Substitutions in a minibinder directed at a Thermomonosporaceae acyl carrier protein

Target acyl carrier protein: MAHQPDVLAEVTGMLGEVIGHDLLPVLRVGRDTTFAGDLALESIEFVALADRVRRRYGDLVDLPGFFAGMDLDRLAALTVGDLVDHVERRLAAAHA

Starting binder, 85 residues: MRRRRSVREVAEELLELAERLFEEAEEEEGEELSEETAERIHREVDREARRLAGPAQARFLQFLVFERTDHGAEFFRRRLERRAR

Computed backbone of the complex, before any changes:
């Protein structure tokens, strides 16, 4: 049994809280889902997501900093999986 | 043709715009801005973000920029409270 949390499941749950849990299956939310295209999150929904990420992962994950560190074309293509990978890397570094 | 501007560079430019707009609004209305004024400034910064970077990026940029201002953070906080009701 894995010791690390299921980050994809946790982030997906946060998205459900932000956009409505009923939309998760309709939009087929998964690793390849894009924030800008598939989810079409508005700025206020990013704020809501960032609050949930901070509550769960504390200072290990800084969502504004993660986005600010990208170039513009990468940001437009950013996926849920990219965020999950970032969170997993931060968790792994904290336990190493 | 590849874009040459970074998220950080564009966000800094948009932050300067947002701060200027909020400062001008304070001079007209006082420290507590009406929700209508804050919404207008939010839309104006969004329009510029779409112009400088594109519609997809503008959503991220607005999040990054507005949270860094006192008025922007308050604007988001008030709207989130209404959505929760």
């Amino acid at each position: 049994m894995a010791h690390q949390p299921d980050v994809l499941a946790e982030v997906t749950g946060m998205l459900g809280e932000v956009i409505g849990h009923d939309l998760l299956p309709v939009l087929r939310v998964g690793r390849d889902t894009t924030f800008a295209g598939d989810l079409a999150l508005e700025s206020i929904e990013f704020v809501a997501l960032a609050d949930r990420v901070r509550r769960r992962y504390g200072d290990l994950v800084d969502l504004p900093g993660f986005f600010a560190g990208m170039d513009l074309d990468r940001l437009a293509a950013l996926t849920v999986g990219d965020l999950v990978d970032h969170v997993e890397r931060r968790l792994a570094a904290a336990h190493a | 043709m590849r874009r040459r501007r970074s998220v950080r560079e564009v966000a800094e430019e948009l932050l300067e715009l947002a701060e200027r707009l909020f400062e001008e609004a304070e001079e007209e209305e006082g420290e507590e801005l009406s929700e209508e004024t804050a919404e207008r400034i939010h839309r104006e910064v969004d329009r510029e973000a779409r112009r400088l970077a594109g519609p997809a990026q503008a959503r991220f940029l607005q999040f990054l920029v507005f949270e860094r201002t006192d008025h922007g953070a308050e604007f988001f906080r008030r709207r989130l409270e209404r959505r929760a009701r």

The site is a largely helical, nonpolar face of the target that includes I44, F46, V47, F67, L72 and L75, bordered by acidic E42, E45, D71 and D73. Helix 3 of the starting binder lies across it, while helix 1 meets target A68 to L75 and helix 4 meets target S43 to V47. All structures and binding effects here are computed; no binder was made or assayed. The starting binder serves as the first lead.

Design 1. With the binder substitutions Q57->N and F76->W, predicted affinity falls. The shorter N57 keeps the hydrogen bond to the target L72 backbone and adds one to target A76, while W76 covers target S43, I44 and V47 as F76 does. Elsewhere, binder H42 and R59 lose hydrogen bonds to target S43 and L41, and binder A56 leaves target A76, which may outweigh the new bonds.

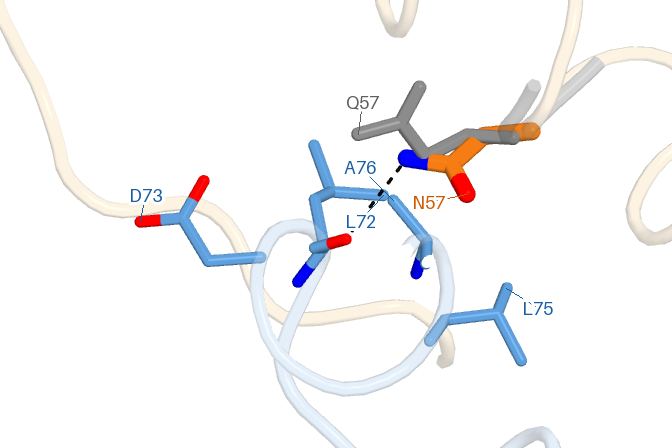
Binder Q57->N, with the old side chain in gray, the new one in orange, and target L72, D73, L75 and A76 in blue. Here and below, any dashes link polar atoms that lie close in one sampled model; the text follows the consensus of the predictions, so the two can differ.

Design 2. The pair F63->T and F76->I underperforms severely in silico, and no reliable complex is obtained. In the current lead, binder F63 lies against target S43, F46, V47, A50, P64 and F67, with binder F76 on the adjoining surface. Smaller, beta-branched side chains probably cannot cover the same area, although the two effects are not separated.

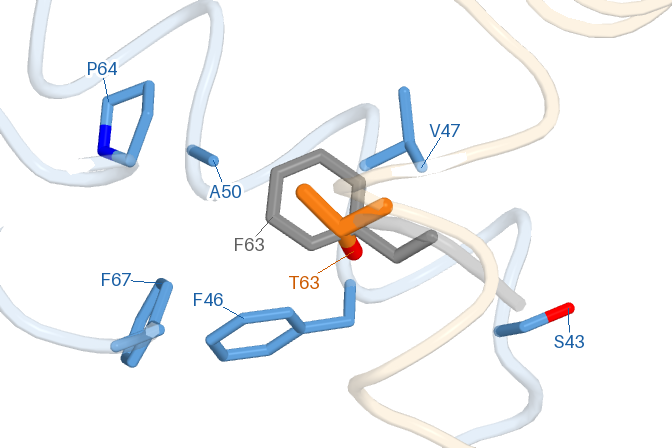
Binder F63->T with target F46, V47, P64 and F67.

Design 3. Predicted affinity rises with A56->L and R59->N. Leucine keeps the contact with target A76 and extends to target A36. Asparagine gives up the salt bridge to target E42, but retains the hydrogen bond to the target L41 backbone and rests against target L41, E42 and F46. Closer packing plausibly repays the lost charge pair. This design becomes the current lead.

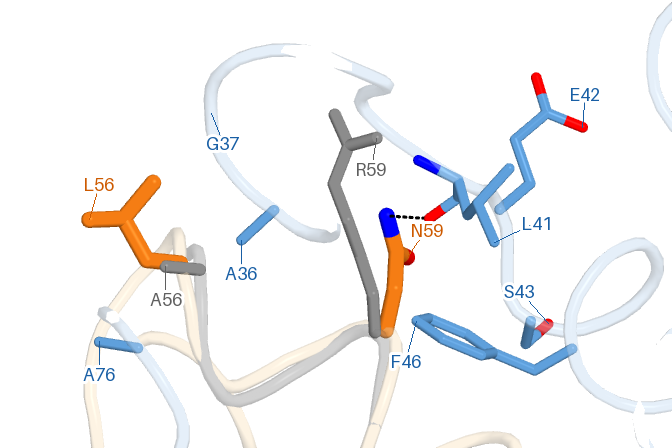
Binder R59->N and A56->L with target A36, L41, E42, F46 and A76.

Design 4. Combining R3->E, L56->F, Q57->M and F63->Y is predicted to destabilize the complex greatly. The binder's placement becomes uncertain, so only the old contacts offer clues. Methionine cannot reproduce the side-chain hydrogen bond from Q57 to target L72, and tyrosine would bring a hydroxyl into the mostly nonpolar surroundings of binder F63.

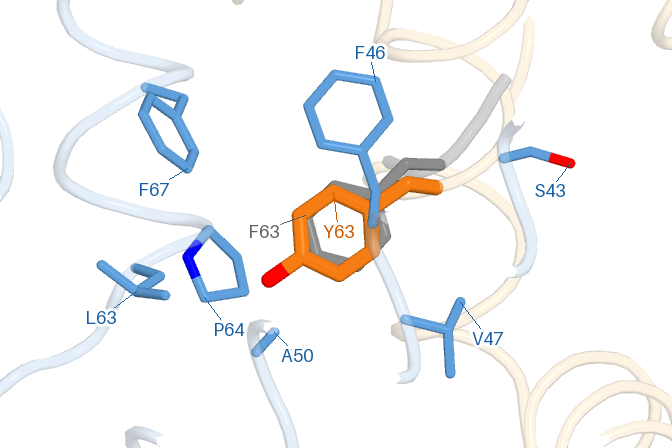
Binder F63->Y with target F46, V47, A50 and F67.

Design 5. A binder carrying A53->V and Q57->W is predicted to bind much more weakly and has no well-defined position on the target. Both original residues touch target L72. Enlarging them together may crowd that leucine, and it also removes the amide that bonds to its backbone.

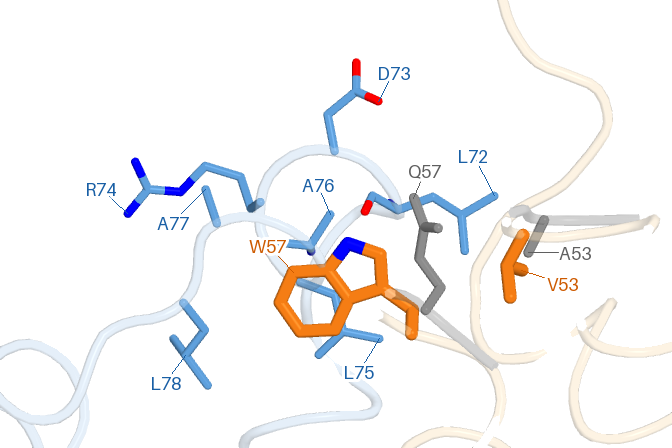
Binder Q57->W and A53->V, overlaid on the earlier design's pose, with target L72, L75 and A76.

Design 6. After L56->A, N59->G and E67->L, predicted affinity decreases sharply. Alanine no longer reaches target A36, glycine loses the hydrogen bond to target L41, and leucine only grazes target V47. Binder H42 and F63 also lose their contacts with target S43. The likely cost is a thinner interface along helix 3, perhaps compounded by the low helix propensity of glycine.

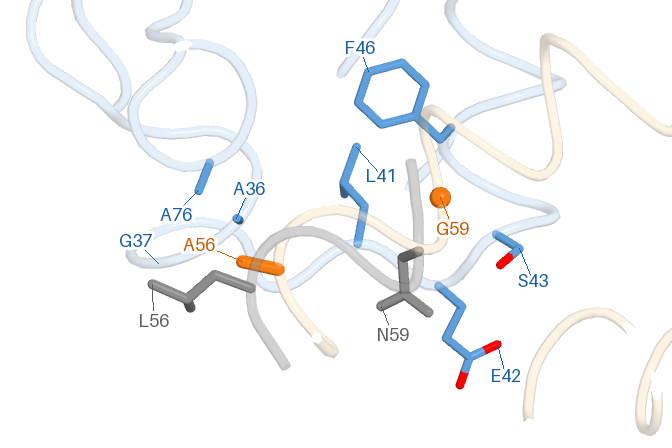
Binder N59->G and L56->A with target A36, L41, S43 and F46.

Design 7. Together, R4->S, F60->A and R85->Q outperform the current lead in silico. Unlike R4, which has no persistent partner, S4 sits against target D71 and D73 and hydrogen-bonds to the backbone of target L72 and D73. Binder R5 and R8 gain main-chain bonds nearby. A60 gives up target F35, A36 and L78 but still meets F46, F67 and L75, and binder Q85 stays off the interface. The gain may reflect the anchored loop, an easier fit for helix 3, or both. All three substitutions are carried forward.

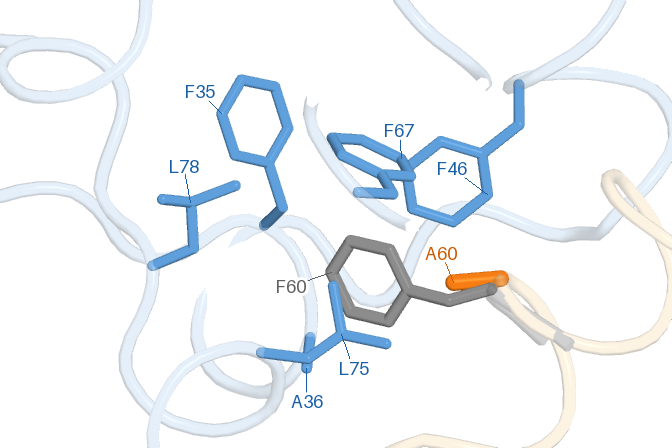
Binder F60->A with target F35, F46, F67, L75 and L78.

Design 8. The set R8->Q, E44->A and N59->H makes predicted affinity fall steeply, leaving no dependable model of the complex. Binder E44 lies outside the interface, whereas R8 engages target A68 and N59 fits against target L41, E42 and F46. A rigid imidazole may suit that spot poorly, but its effect is not isolated.

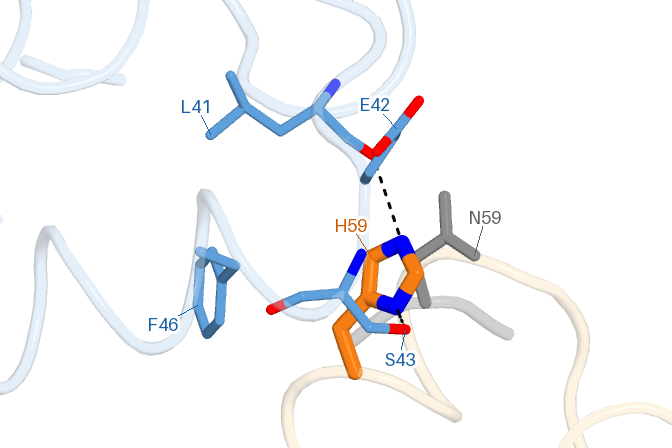
Binder N59->H with target L41, E42, S43 and F46.

Design 9. With A53->K, L56->K and F76->T, the binder is predicted to bind far more weakly and cannot be placed with confidence. The lysines put charge where nonpolar side chains meet target L72, A36 and A76, and threonine removes the ring covering target I44 and V47. Weakened hydrophobic packing is a reasonable explanation.

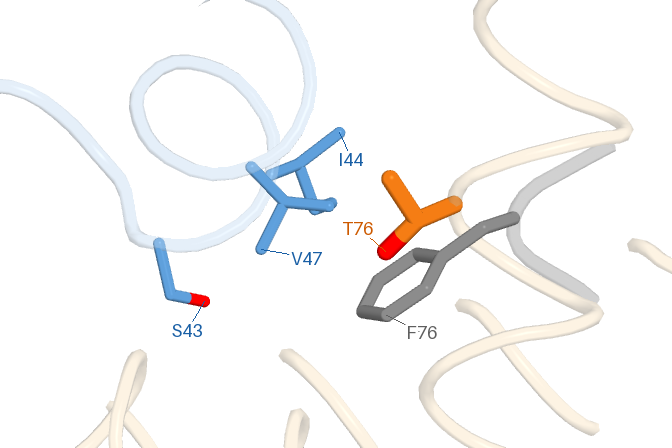
Binder F76->T with target S43, I44 and V47.

Design 10. Introducing S4->R, V7->T, Q57->E and F76->L is predicted to destabilize the complex strongly. R4 forms salt bridges with target D71 and D73 in place of serine's bonds to the backbone. Polar T7 hydrogen-bonds to target M70 but loses most of valine's packing, including that on target F67, L72 and L75. Binder E57 loses the bond to target L72, and L76 leaves target S43. The new charge pairs apparently cannot cover these losses.

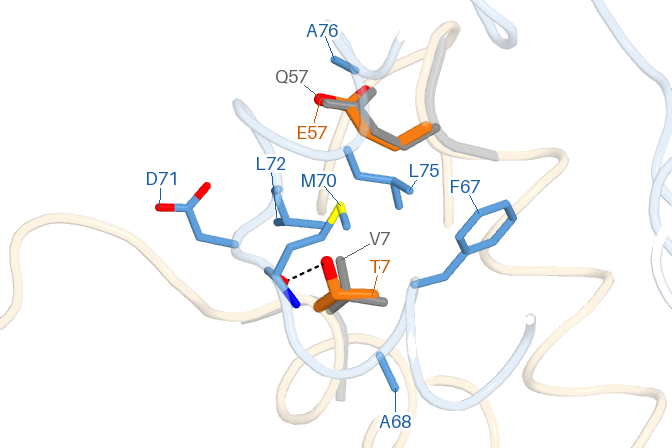
Binder V7->T and Q57->E with target F67, M70, L72 and L75.

Design 11. The combination S4->R, L56->P, Q57->E and F76->L underperforms by a wide margin in silico. Although V7 is intact, binder positions 4 and 57 again lose their bonds to the target backbone. P56 retains only target A36, and L76 only target V47. Proline may also disturb helix 3.

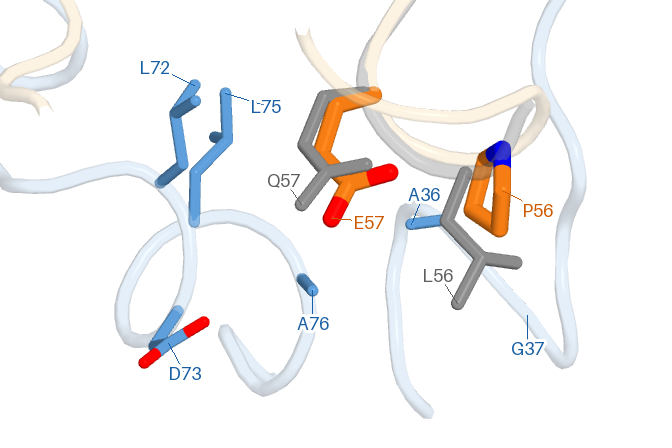
Binder Q57->E and L56->P with target A36, L72, L75 and A76.

Design 12. V7->Y and F76->M produce a large decrease in predicted affinity, with no trustworthy binding geometry. In the current lead, V7 nestles among target F67, A68, M70, D71, L72 and L75 while its main chain bonds to target M70. Tyrosine is probably too large for so close an approach, and losing the binder F76 ring may contribute.

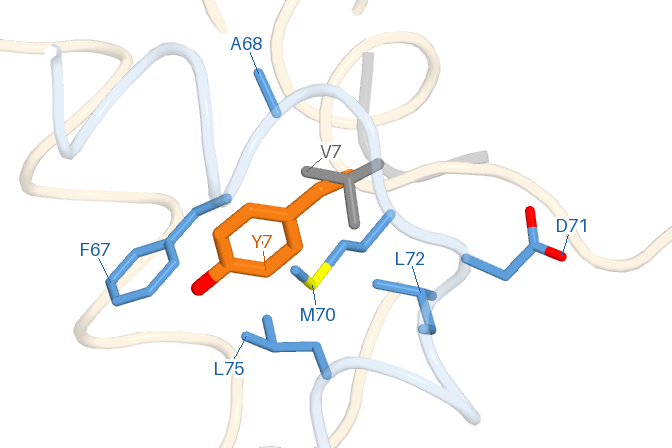
Binder V7->Y with target F67, A68, M70, L72 and L75.

Design 13. With A11->V, A38->G, E44->A and A84->E, the binder is predicted to bind more tightly. None of these positions makes a lasting contact with the target before or after, so the contacts do not explain the gain. An effect on the binder's own fold is possible. The current lead now includes all four.

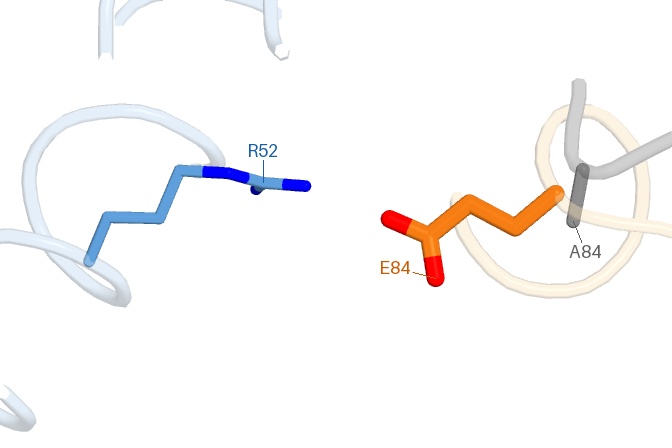
Binder A84->E with target R52.

Design 14. V7->M, R8->W, Q57->I and E84->D together make predicted affinity fall markedly. M7 keeps only target L72 and L75 and loses the main-chain bond to target M70, while W8 merely brushes target A68. I57 preserves glutamine's packing without its hydrogen bond, and binder S4 loses its bonds to the target backbone. Added bulk on helix 1 may lift the neighbouring loop away.

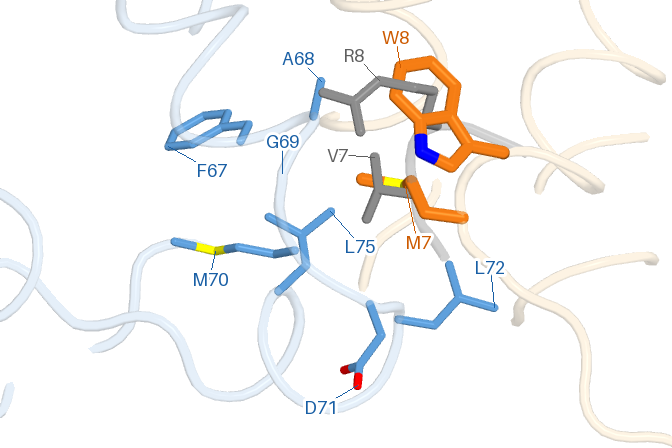
Binder V7->M and R8->W with target A68, M70, L72 and L75.

Design 15. Q57->E and L64->V leave predicted affinity essentially unchanged, and the current lead is retained. E57 loses the hydrogen bond to target L72 and the contact with target L75, and V64 keeps target F67 but not P64. New contacts, including a bond from binder R83 to the target V18 backbone, may compensate. Q57->E alone is therefore unlikely to explain designs 10 and 11.

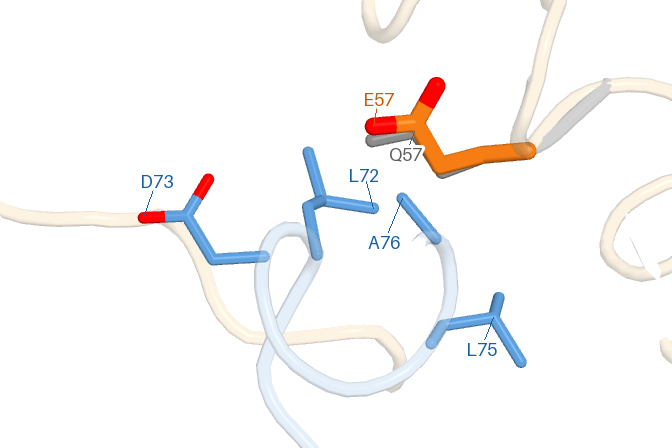
Binder Q57->E with target L72, D73, L75 and A76.

Design 16. The reversions L56->A, N59->R and A60->F, joined by E84->R, underperform in silico. R59 recovers the salt bridge to target E42 and F60 again reaches target F35 and A36. However, the bond to the target L41 backbone disappears, and A56 scarcely meets target A36. The result suggests that L56, N59 and A60 suit this surface as a group, though binder R84 may also matter.

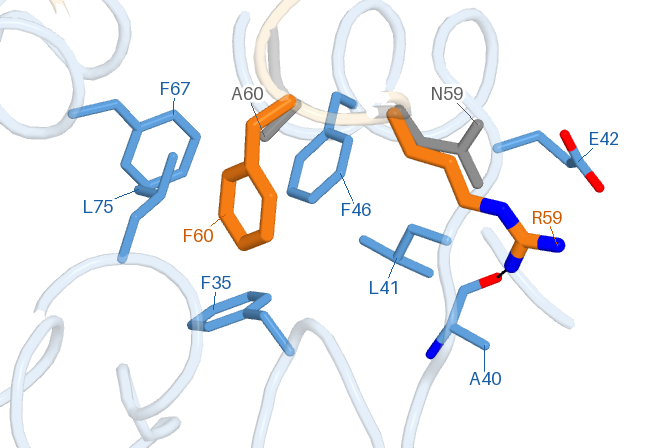
Binder N59->R and A60->F with target F35, L41, E42 and F46.

Design 17. L52->K, A53->L, L56->A and F76->M are predicted to destabilize the complex severely, and no convincing bound arrangement emerges. Binder positions 52 and 53 adjoin target L72, where extra charge and bulk may fit badly. The design also removes the leucine spanning target A36 and A76 and the ring over target I44 and V47, so several causes are plausible.

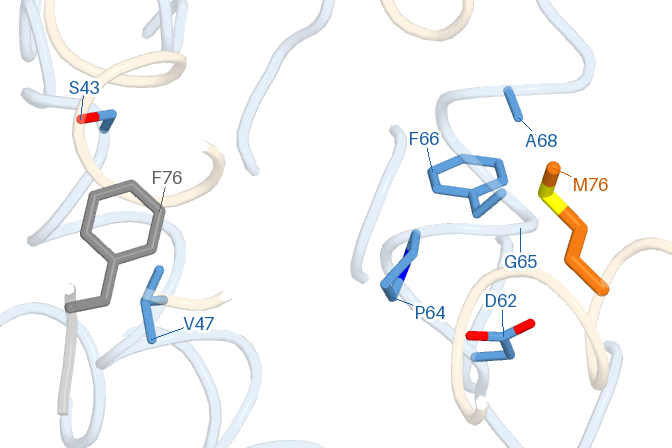
Binder F76->M, overlaid on the earlier design's pose, with target S43, V47 and P64.

The best binder overall is design 13, which far outperforms the starting binder in silico and has a confidently predicted interface. It carries R4->S, A11->V, A38->G, E44->A, A56->L, R59->N, F60->A, A84->E and R85->Q.

Final binder: MRRSRSVREVVEELLELAERLFEEAEEEEGEELSEETGERIHRAVDREARRLAGPLQANALQFLVFERTDHGAEFFRRRLERREQ

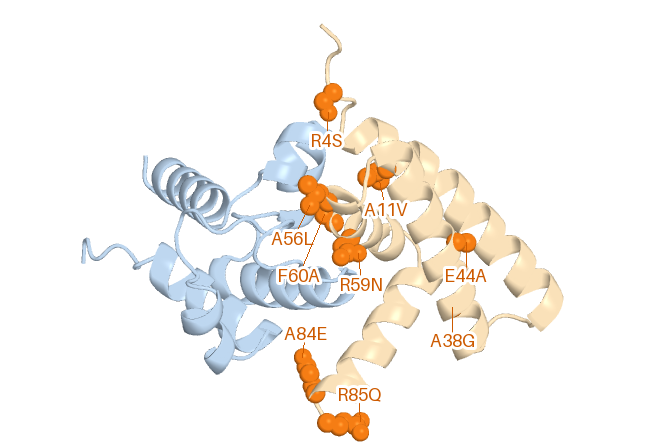
The whole final complex, with the target in pale blue, the binder in pale orange, and side chains that differ from the start as orange spheres.

Against this target, the predictions favor closely fitted nonpolar side chains, edged by hydrogen bonds to the target backbone. Because substitutions always come in groups, preferences at single positions are inferred. The interface rests on a compact valine at binder position 7 beside target M70, L72 and L75, phenylalanine at 63 over target F46, V47 and F67, and phenylalanine at 76 over target I44 and V47. Leucine at binder position 56 spans target A36 and A76, while alanine suffices at binder positions 53 and 60. At the rim, the predictions favor short, neutral polar residues: binder S4 for the target L72 and D73 backbone, and binder N59 for that of target L41. Binder Q57 also bonds to the backbone, although glutamate can be tolerated there.

The predictions disfavor designs that add bulk at binder positions 7 or 53, put polar or charged groups on the nonpolar contacts, shorten L56, or replace F63 or F76. Despite the target's acidic border, they also favor the short polar residues at binder positions 4 and 59 over arginines that form salt bridges.